The surface covered by this binder, on the NHR domain of human Neuralized-like protein 4, is made mostly of loops, with a few strand and helix residues alongside. It mixes aromatic side chains and accessible backbone with charges of both signs. The binder was a helical miniprotein of 92 residues. All structures and binding outcomes described here were predicted by computer, and none was measured in an experiment.

Target sequence: AHRFHSTCGKNVTLEEDGTRAVRAAGYAHGLVFSTKELRAEEVFEVKVEELDEKWAGSLRLGLTTLAPGEMGPGAGGGGPGLPPSLPELRTKTTWMVSSCEVRRDGQLQRMNYGRNLERLGVGSRVGVRRGADDTMHILVDGEDMGPAATGIAKNVWAVLDLYGPVRGVSIVSS

Starting binder: GEKEIANELEKLLKKLLHDKDKEIKKMAEKVLNQVEDGSPSPEYMSLRELKKTIELLEDYLEDVKGIPPEGRKELKKNLKAMKKQYKKRKAQ

The two are predicted to dock like this:
Amino acid sequence: AHRFHSTCGKNVTLEEDGTRAVRAAGYAHGLVFSTKELRAEEVFEVKVEELDEKWAGSLRLGLTTLAPGEMGPGAGGGGPGLPPSLPELRTKTTWMVSSCEVRRDGQLQRMNYGRNLERLGVGSRVGVRRGADDTMHILVDGEDMGPAATGIAKNVWAVLDLYGPVRGVSIVSS
Amino acid sequence: GEKEIANELEKLLKKLLHDKDKEIKKMAEKVLNQVEDGSPSPEYMSLRELKKTIELLEDYLEDVKGIPPEGRKELKKNLKAMKKQYKKRKAQ
Repeated sequence: AHRFHSTCGKNVTLEEDGTRAVRAAGYAHGLVFSTKELRAEEVFEVKVEELDEKWAGSLRLGLTTLAPGEMGPGAGGGGPGLPPSLPELRTKTTWMVSSCEVRRDGQLQRMNYGRNLERLGVGSRVGVRRGADDTMHILVDGEDMGPAATGIAKNVWAVLDLYGPVRGVSIVSS
Repeated sequence: GEKEIANELEKLLKKLLHDKDKEIKKMAEKVLNQVEDGSPSPEYMSLRELKKTIELLEDYLEDVKGIPPEGRKELKKNLKAMKKQYKKRKAQ
């Protein structure tokens, strides 16, 4: 079963034995990682538990080759170990989706992908899957949005950014 | 320098969190969080996010009195960068 790794953004508090993550302050510094690599076809899924309407933006999520367990103090490219945002996580390779956009290491690769993640509400489910065909897929409320990116490395962890309006998420266990 | 100017802007924002005007408090909270967490990079913002943040900063600069001059300059610099990115993204 998946949990959030203890390595997380400075504004994040982990709760419920690592199955819930909350950004307790600010609007950024909300990075969280799966504790385990994703197997082919495995879905890492969260439910949106809390939104903060004063901010704009969306949940950001994707796959990274950066192993959270191998990060030391100061790892992650700045400040107290991790960068303030997922697009700035560039020490290894990271593929991500936010709103309707796909990025690799912060570089915009694609627009108009899937449903706009800015429109998610409390109770929405969002997942990321590494396909056996080396693709990344985002799922929204159980629906696969199709391949967002290709050429995904085999050893990847799920990564999310509790950014802007997204203050709390919990891991969905099947 | 910029660190010293950010501290002065932060002091004003913290005082405004206790303002009687509900809209001033709301704007101050949003801007304070951006100051404390660093300004969002416009490159990574959606069109909707850019538009809402531009509106926030314009309203703050227009409606709030006593913004330290170098704080005002820094906010205007951020606003200009966001407007540039907004226009770039709309043309795509």

In the starting model, helix 2 of the binder lay against the target loops bearing Y27 and W55. The binder loop that follows reached target P87, R90 and R103, helix 3 met target A56, G57 and Y163, and helix 4 formed a salt bridge with target E101. A script chose the mutations, and each mutant was compared with the parent, meaning the best design up to that point.

G38→F was predicted to bind worse, and the parent was kept. This glycine sat in the loop just after helix 2, with its backbone hydrogen-bonded to target Y27. Phenylalanine rested against target Y27 and W55 but lost that bond. Binder E29 and K30 also let go of target K54, although Q34 and S39 found new hydrogen bonds. Making room for a ring probably shifted the neighbouring residues at a cost that the extra packing did not repay.

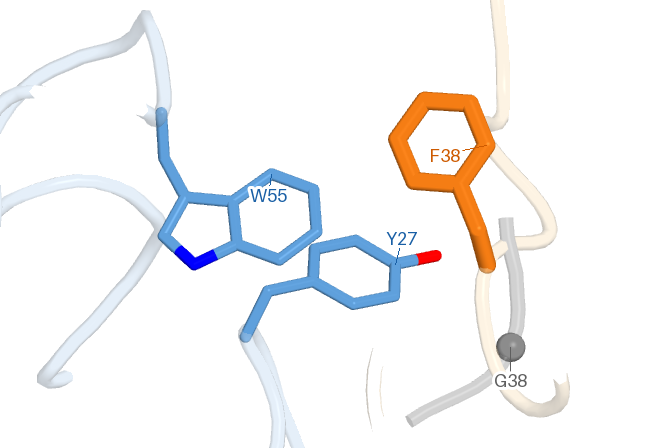
G38→F beside target Y27 and W55, with the old binder laid onto the new pose, the old side chain in gray, the new one in orange and target residues in blue. In every panel, a dashed line is a polar contact in that particular model; the text follows the consensus of the predictions, so the two can differ.

N33→S/E43→W was predicted to be severely damaging and was dropped. In the parent, N33 on helix 2 lay against target G26 and W55, while the backbone of loop residue E43 hydrogen-bonded to target R103. The mutant could not be placed reliably on the target, so its contacts were unknown, and this pair alone could not show which mutation was responsible.

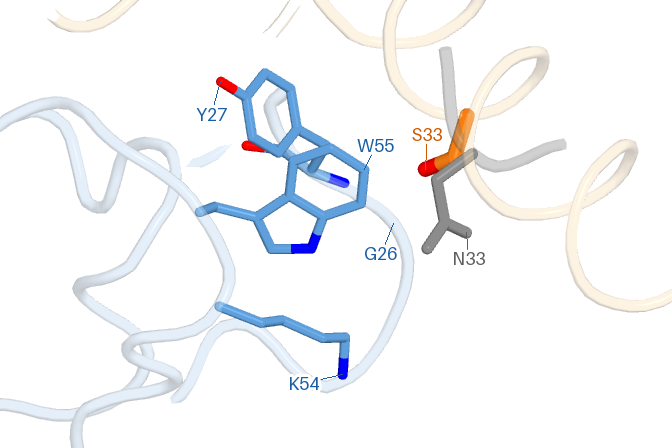
N33→S with target G26, Y27, K54 and W55.

For K30→D/M45→L, predicted binding was far worse, so the parent stood. K30 on helix 2 had leaned on target K54 and hydrogen-bonded to its backbone, whereas M45 in the loop only grazed target Y163. No dependable bound arrangement emerged. Aspartate lacks both the reach and the hydrogen-bond donor of lysine, which may have mattered, but the leucine could also have contributed.

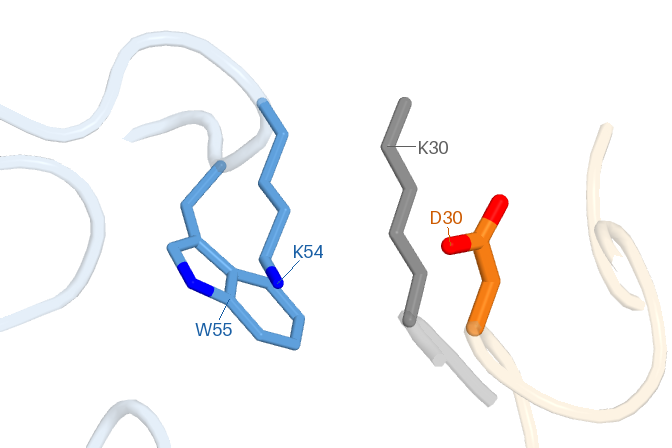
K30→D with target K54 and W55.

N7→K/E74→Y was predicted to bind better and became the parent. Position 7 is on helix 1 and position 74 on helix 4, and neither made lasting contact with the target before or after mutation. The contacts therefore did not explain the gain, and neither mutation could be credited alone.

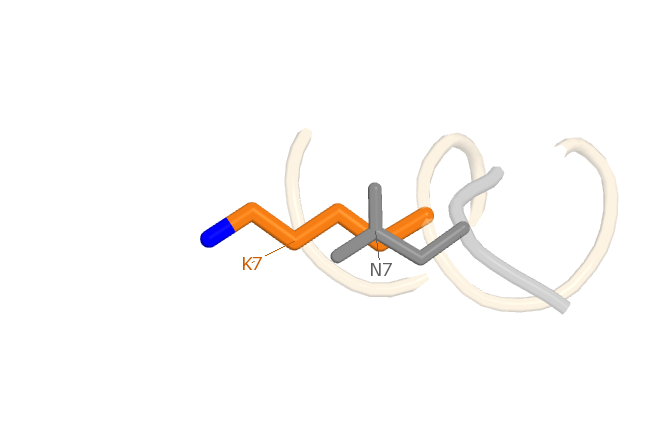
N7→K, with no target residue near enough to draw.

S46→K/R89→Y was predicted to bind much worse and was discarded. Binder S46, in the loop, had hydrogen-bonded to target E118, and R89 on helix 4 had made the salt bridge with target E101. The mutant's position on the target was uncertain. Lysine might seem a natural partner for E118, but it is much longer than serine, and tyrosine cannot replace the charge of arginine. Either change could have been the problem.

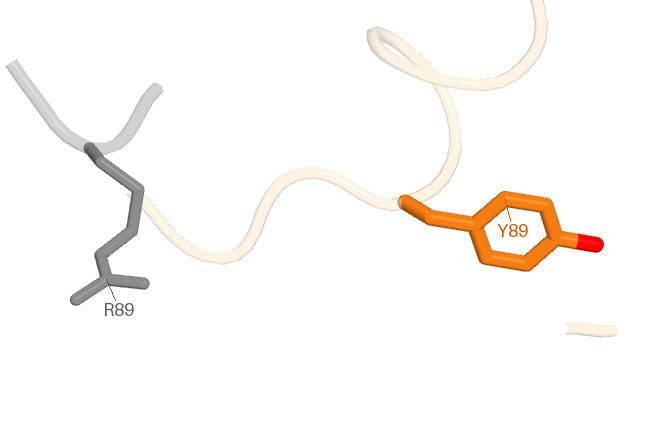
R89→Y with the old binder laid onto the new pose and no target residue within drawing range.

S41→I was predicted to be advantageous and was carried forward. Serine at this loop position had no persistent partner, while isoleucine packed against E88 in a helix of the target. Glutamate has nonpolar carbons beneath its charged tip, and covering them is a plausible source of the gain.

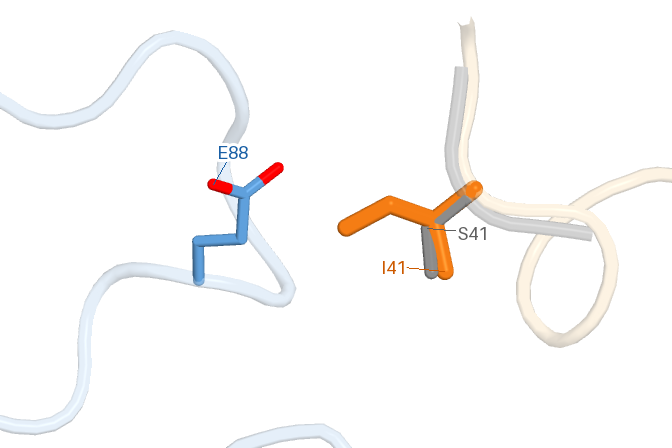
S41→I next to target E88.

Y44→F was predicted to be tolerated, with no clear change, so the parent kept tyrosine. This loop residue had nestled against target P87, R103 and G106 and hydrogen-bonded to target R90. Phenylalanine preserved the packing and lost the bond to R90, while its backbone bonded to target R60 and binder K30 bonded to the backbone of target K54. The hydroxyl appeared dispensable.

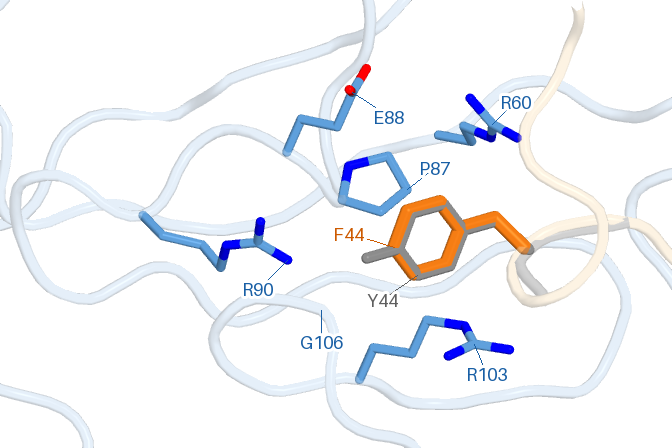
Y44→F among target R60, P87, E88, R90, R103 and G106.

K25→R/Q34→M, both on helix 2, was predicted to bind slightly better and became the parent. Position 25 had no stable contact with the target in either form. At position 34, methionine lay against target Y27 and W55 just as glutamine had. A flexible, nonpolar side chain may suit those rings better than an amide does, though the two mutations were not tested separately.

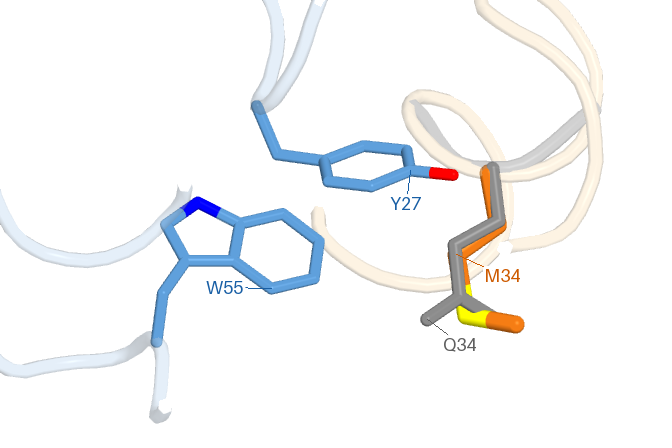
Q34→M beside target Y27 and W55.

K30→D, this time alone, was predicted to be damaging and was not kept. Lysine had rested on target K54 and W55, which aspartate hardly reached. Along helix 2, E29, N33 and M34 lost their packing against target K54, G26 and W55, respectively. On helix 3, K52 gained bonds to the backbone of target E53 and K54, but R48 came near the like charge of target R119. The short, acidic side chain seemed to loosen the seating of helix 2.

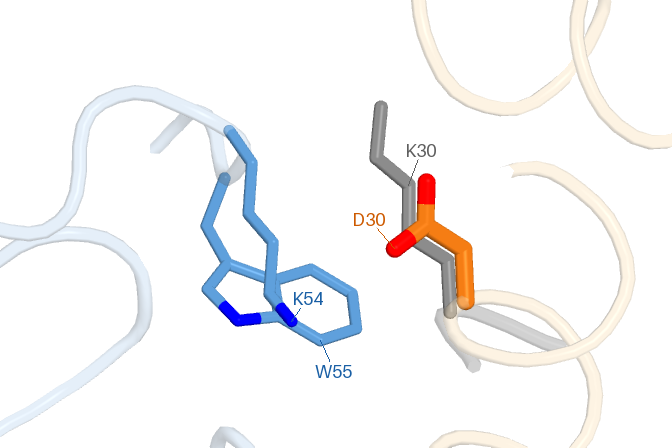
The single mutation K30→D with target K54 and W55.

With N33→D, predicted binding was essentially unchanged, and asparagine stayed. Aspartate, which has nearly the same shape, kept the contacts with target G26 and W55 and added a hydrogen bond to W55. That bond brought no evident benefit, perhaps because partly burying a charge has its own cost.

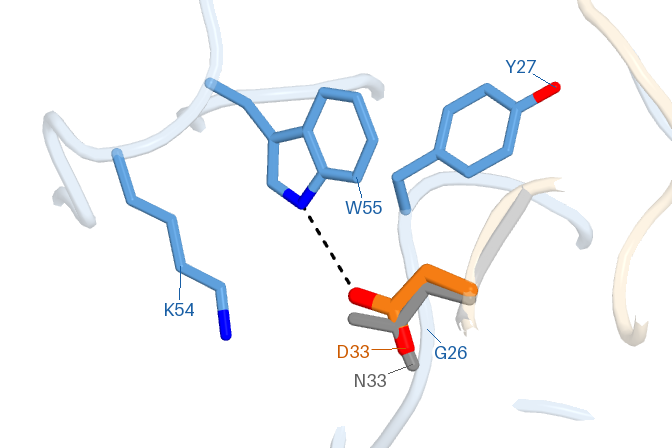
N33→D with target G26, Y27, K54 and W55.

D37→T/E49→R was predicted to be highly damaging and was rejected. At the end of helix 2, D37 had hydrogen-bonded to target N11 and to the backbone of Y27 and A28, while its own backbone bonded to target H29. On helix 3, E49 had lain across target A56, G57 and Y163 and hydrogen-bonded to that tyrosine. The mutant had no trustworthy docked position. Carboxylates are good hydrogen-bond acceptors, and removing both probably disrupted both patches, although their shares in the loss could not be separated.

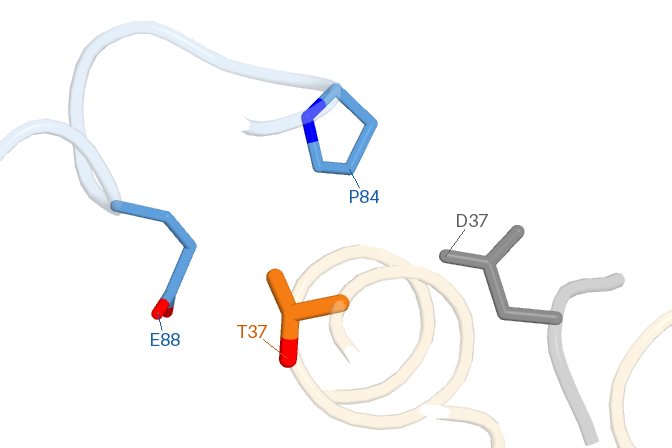
D37→T with target P84 and E88, the old binder laid onto the new pose.

K30→R was predicted to bind about as well as the parent, which was retained. Arginine preserved the packing on target K54 and W55 and hydrogen-bonded to the K54 backbone. Binder E29 lost its salt bridge to that lysine, while helix 3 gained contacts with target E53 and A56. Taken with the aspartate result, this suggested that position 30 suits a long, positively charged side chain.

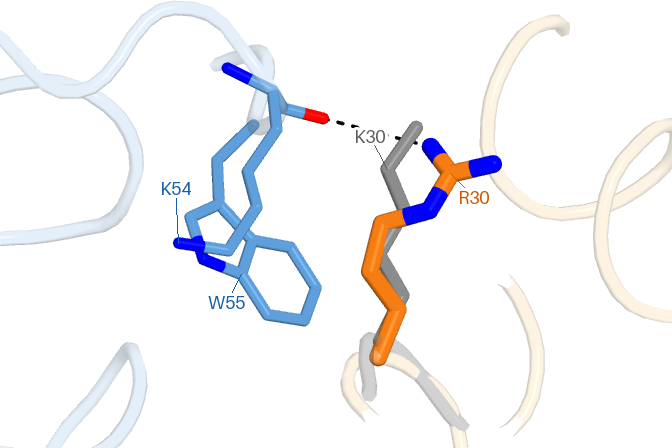
K30→R beside target K54 and W55.

N33→S/Y44→V was predicted to be roughly neutral and was not adopted. Serine still touched target W55 but no longer G26. Valine held on to target P87 and R103, giving up the contact with G106 and the hydrogen bonds to R60 and R90. An aromatic ring thus seemed unnecessary at position 44. The tolerance of serine also cast suspicion on E43→W in the earlier pair, though the background differed.

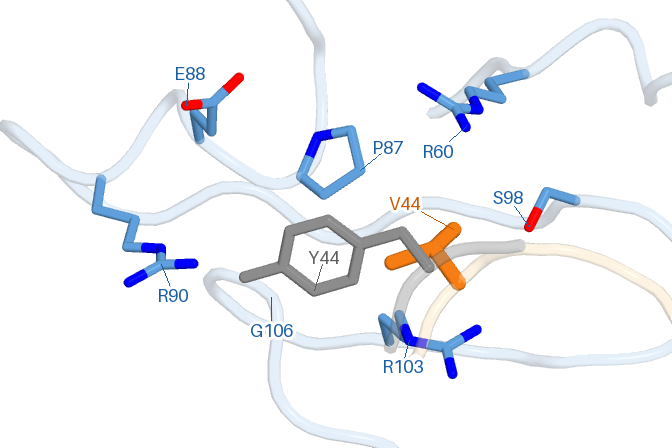
Y44→V among target R60, P87, E88, R90, S98, R103 and G106.

R89→K left predicted binding about the same, and the parent did not change. Like arginine, lysine formed a salt bridge with target E101 while sitting near the positive charge of target R103. In the binder loop, E43 gained a salt bridge to R103 and Y44 lost its backbone bond to target R60. Either basic residue appeared able to serve here.

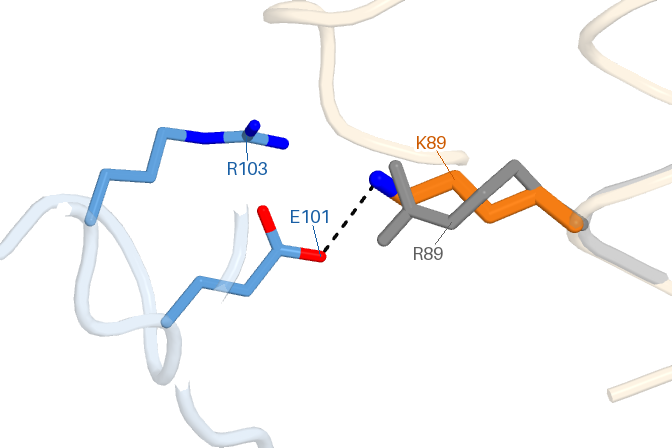
R89→K with target E101 and R103.

I5→T/S39→M/R89→K was predicted to bind better, and all three mutations passed into the parent. Position 5 on helix 1 had no regular target partner, loop position 39 only brushed target Y27 as either residue, and K89 kept the salt bridge to target E101. Since R89→K alone had been neutral, the gain presumably involved one or both of the others, but the contacts did not reveal how.

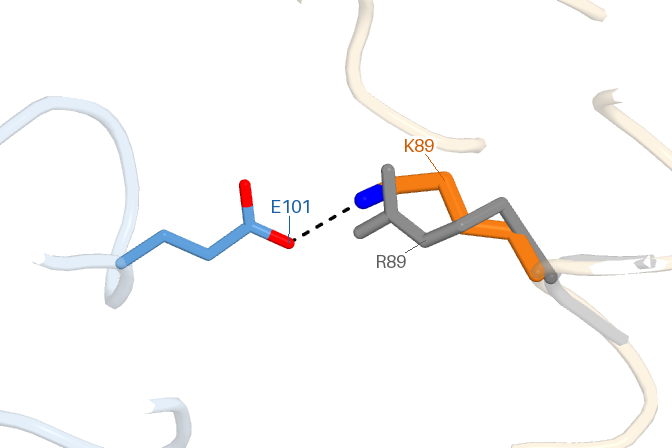
R89→K next to target E101.

For P40→I/E49→M, the prediction was much worse binding, and neither mutation was kept. Binder P40 had sat against target Y27, and E49 had supplied the hydrogen bond to target Y163. No reliable complex was obtained. Isoleucine removes the constraint that proline puts on the loop, and methionine approximates the length of glutamate without its carboxylate, so either could have done the harm.

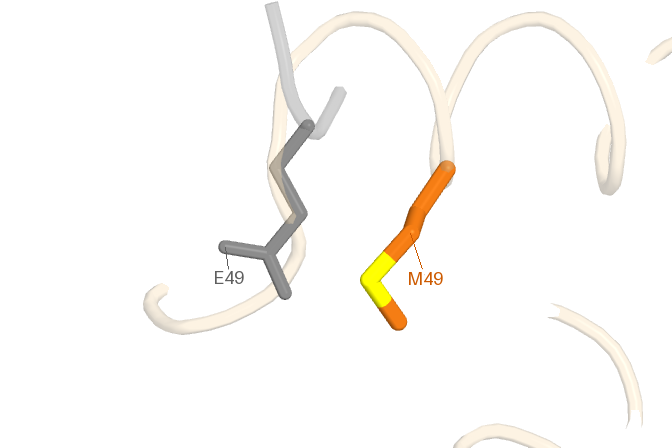
E49→M with the old binder laid onto the new pose and no target residue close enough to show.

E49→Y was predicted to bind far worse, so glutamate remained. This mutation alone left the binder without a well-defined position on the target. Tyrosine can form hydrogen bonds, but it is bulky and uncharged, and it probably could not reproduce the fit of glutamate against target A56, G57 and Y163. A need for that particular shape and carboxylate would also fit the pairs containing arginine or methionine here.

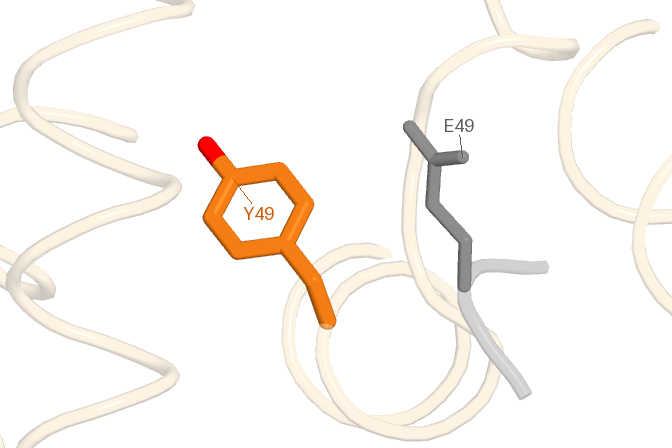
E49→Y with the old binder laid onto the new pose and no target residue near enough to draw.

K89→H was predicted to be tolerated without a clear gain, and lysine was retained. Histidine exchanged the salt bridge with target E101 for a hydrogen bond, and the like-charge pairing with target R103 disappeared. Binder Q92 also came to rest on target M111. Less attraction may have been balanced by less repulsion.

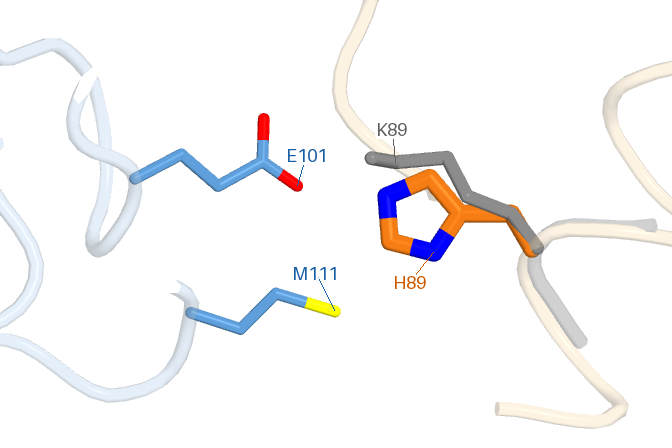
K89→H with target E101 and M111.

The best design overall was I5→T/N7→K/K25→R/Q34→M/S39→M/S41→I/E74→Y/R89→K. It was predicted to bind far better than the starting binder, and its interface was modelled with confidence.

Final binder: GEKETAKELEKLLKKLLHDKDKEIRKMAEKVLNMVEDGMPIPEYMSLRELKKTIELLEDYLEDVKGIPPEGRKYLKKNLKAMKKQYKKKKAQ

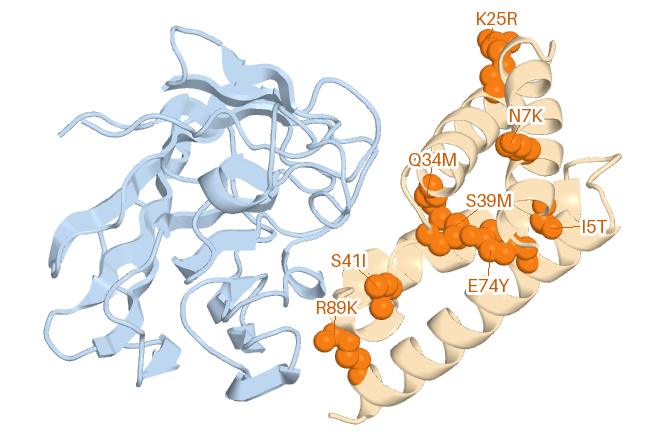
The whole final complex, with the target in pale blue, the binder in pale orange and the side chains that differ from the start as orange spheres.

For this target, the predictions favor a binder that keeps glutamate at position 49, against target A56, G57 and Y163. They also support keeping D37 for its hydrogen bonds to target N11 and the Y27 loop, P40 against target Y27, and S46 for its bond to target E118, although these three were changed only in pairs. Along helix 2, they favor a long, basic side chain at position 30 beside target K54 and W55, and possibly methionine at 34 against target Y27 and W55. Small polar residues were accepted at 33.

In the binder loop, the models favor glycine over phenylalanine at 38 and isoleucine over serine at 41, facing target E88. Tyrosine, phenylalanine and valine all served at 44 to cover target P87 and R103, and arginine, lysine and histidine all served at 89 as partners for target E101. The changes to avoid on these predictions are bulk at 38, a short acid at 30 and replacement of the glutamate at 49, with tryptophan at 43, lysine at 46 and tyrosine at 89 suspect on less direct evidence.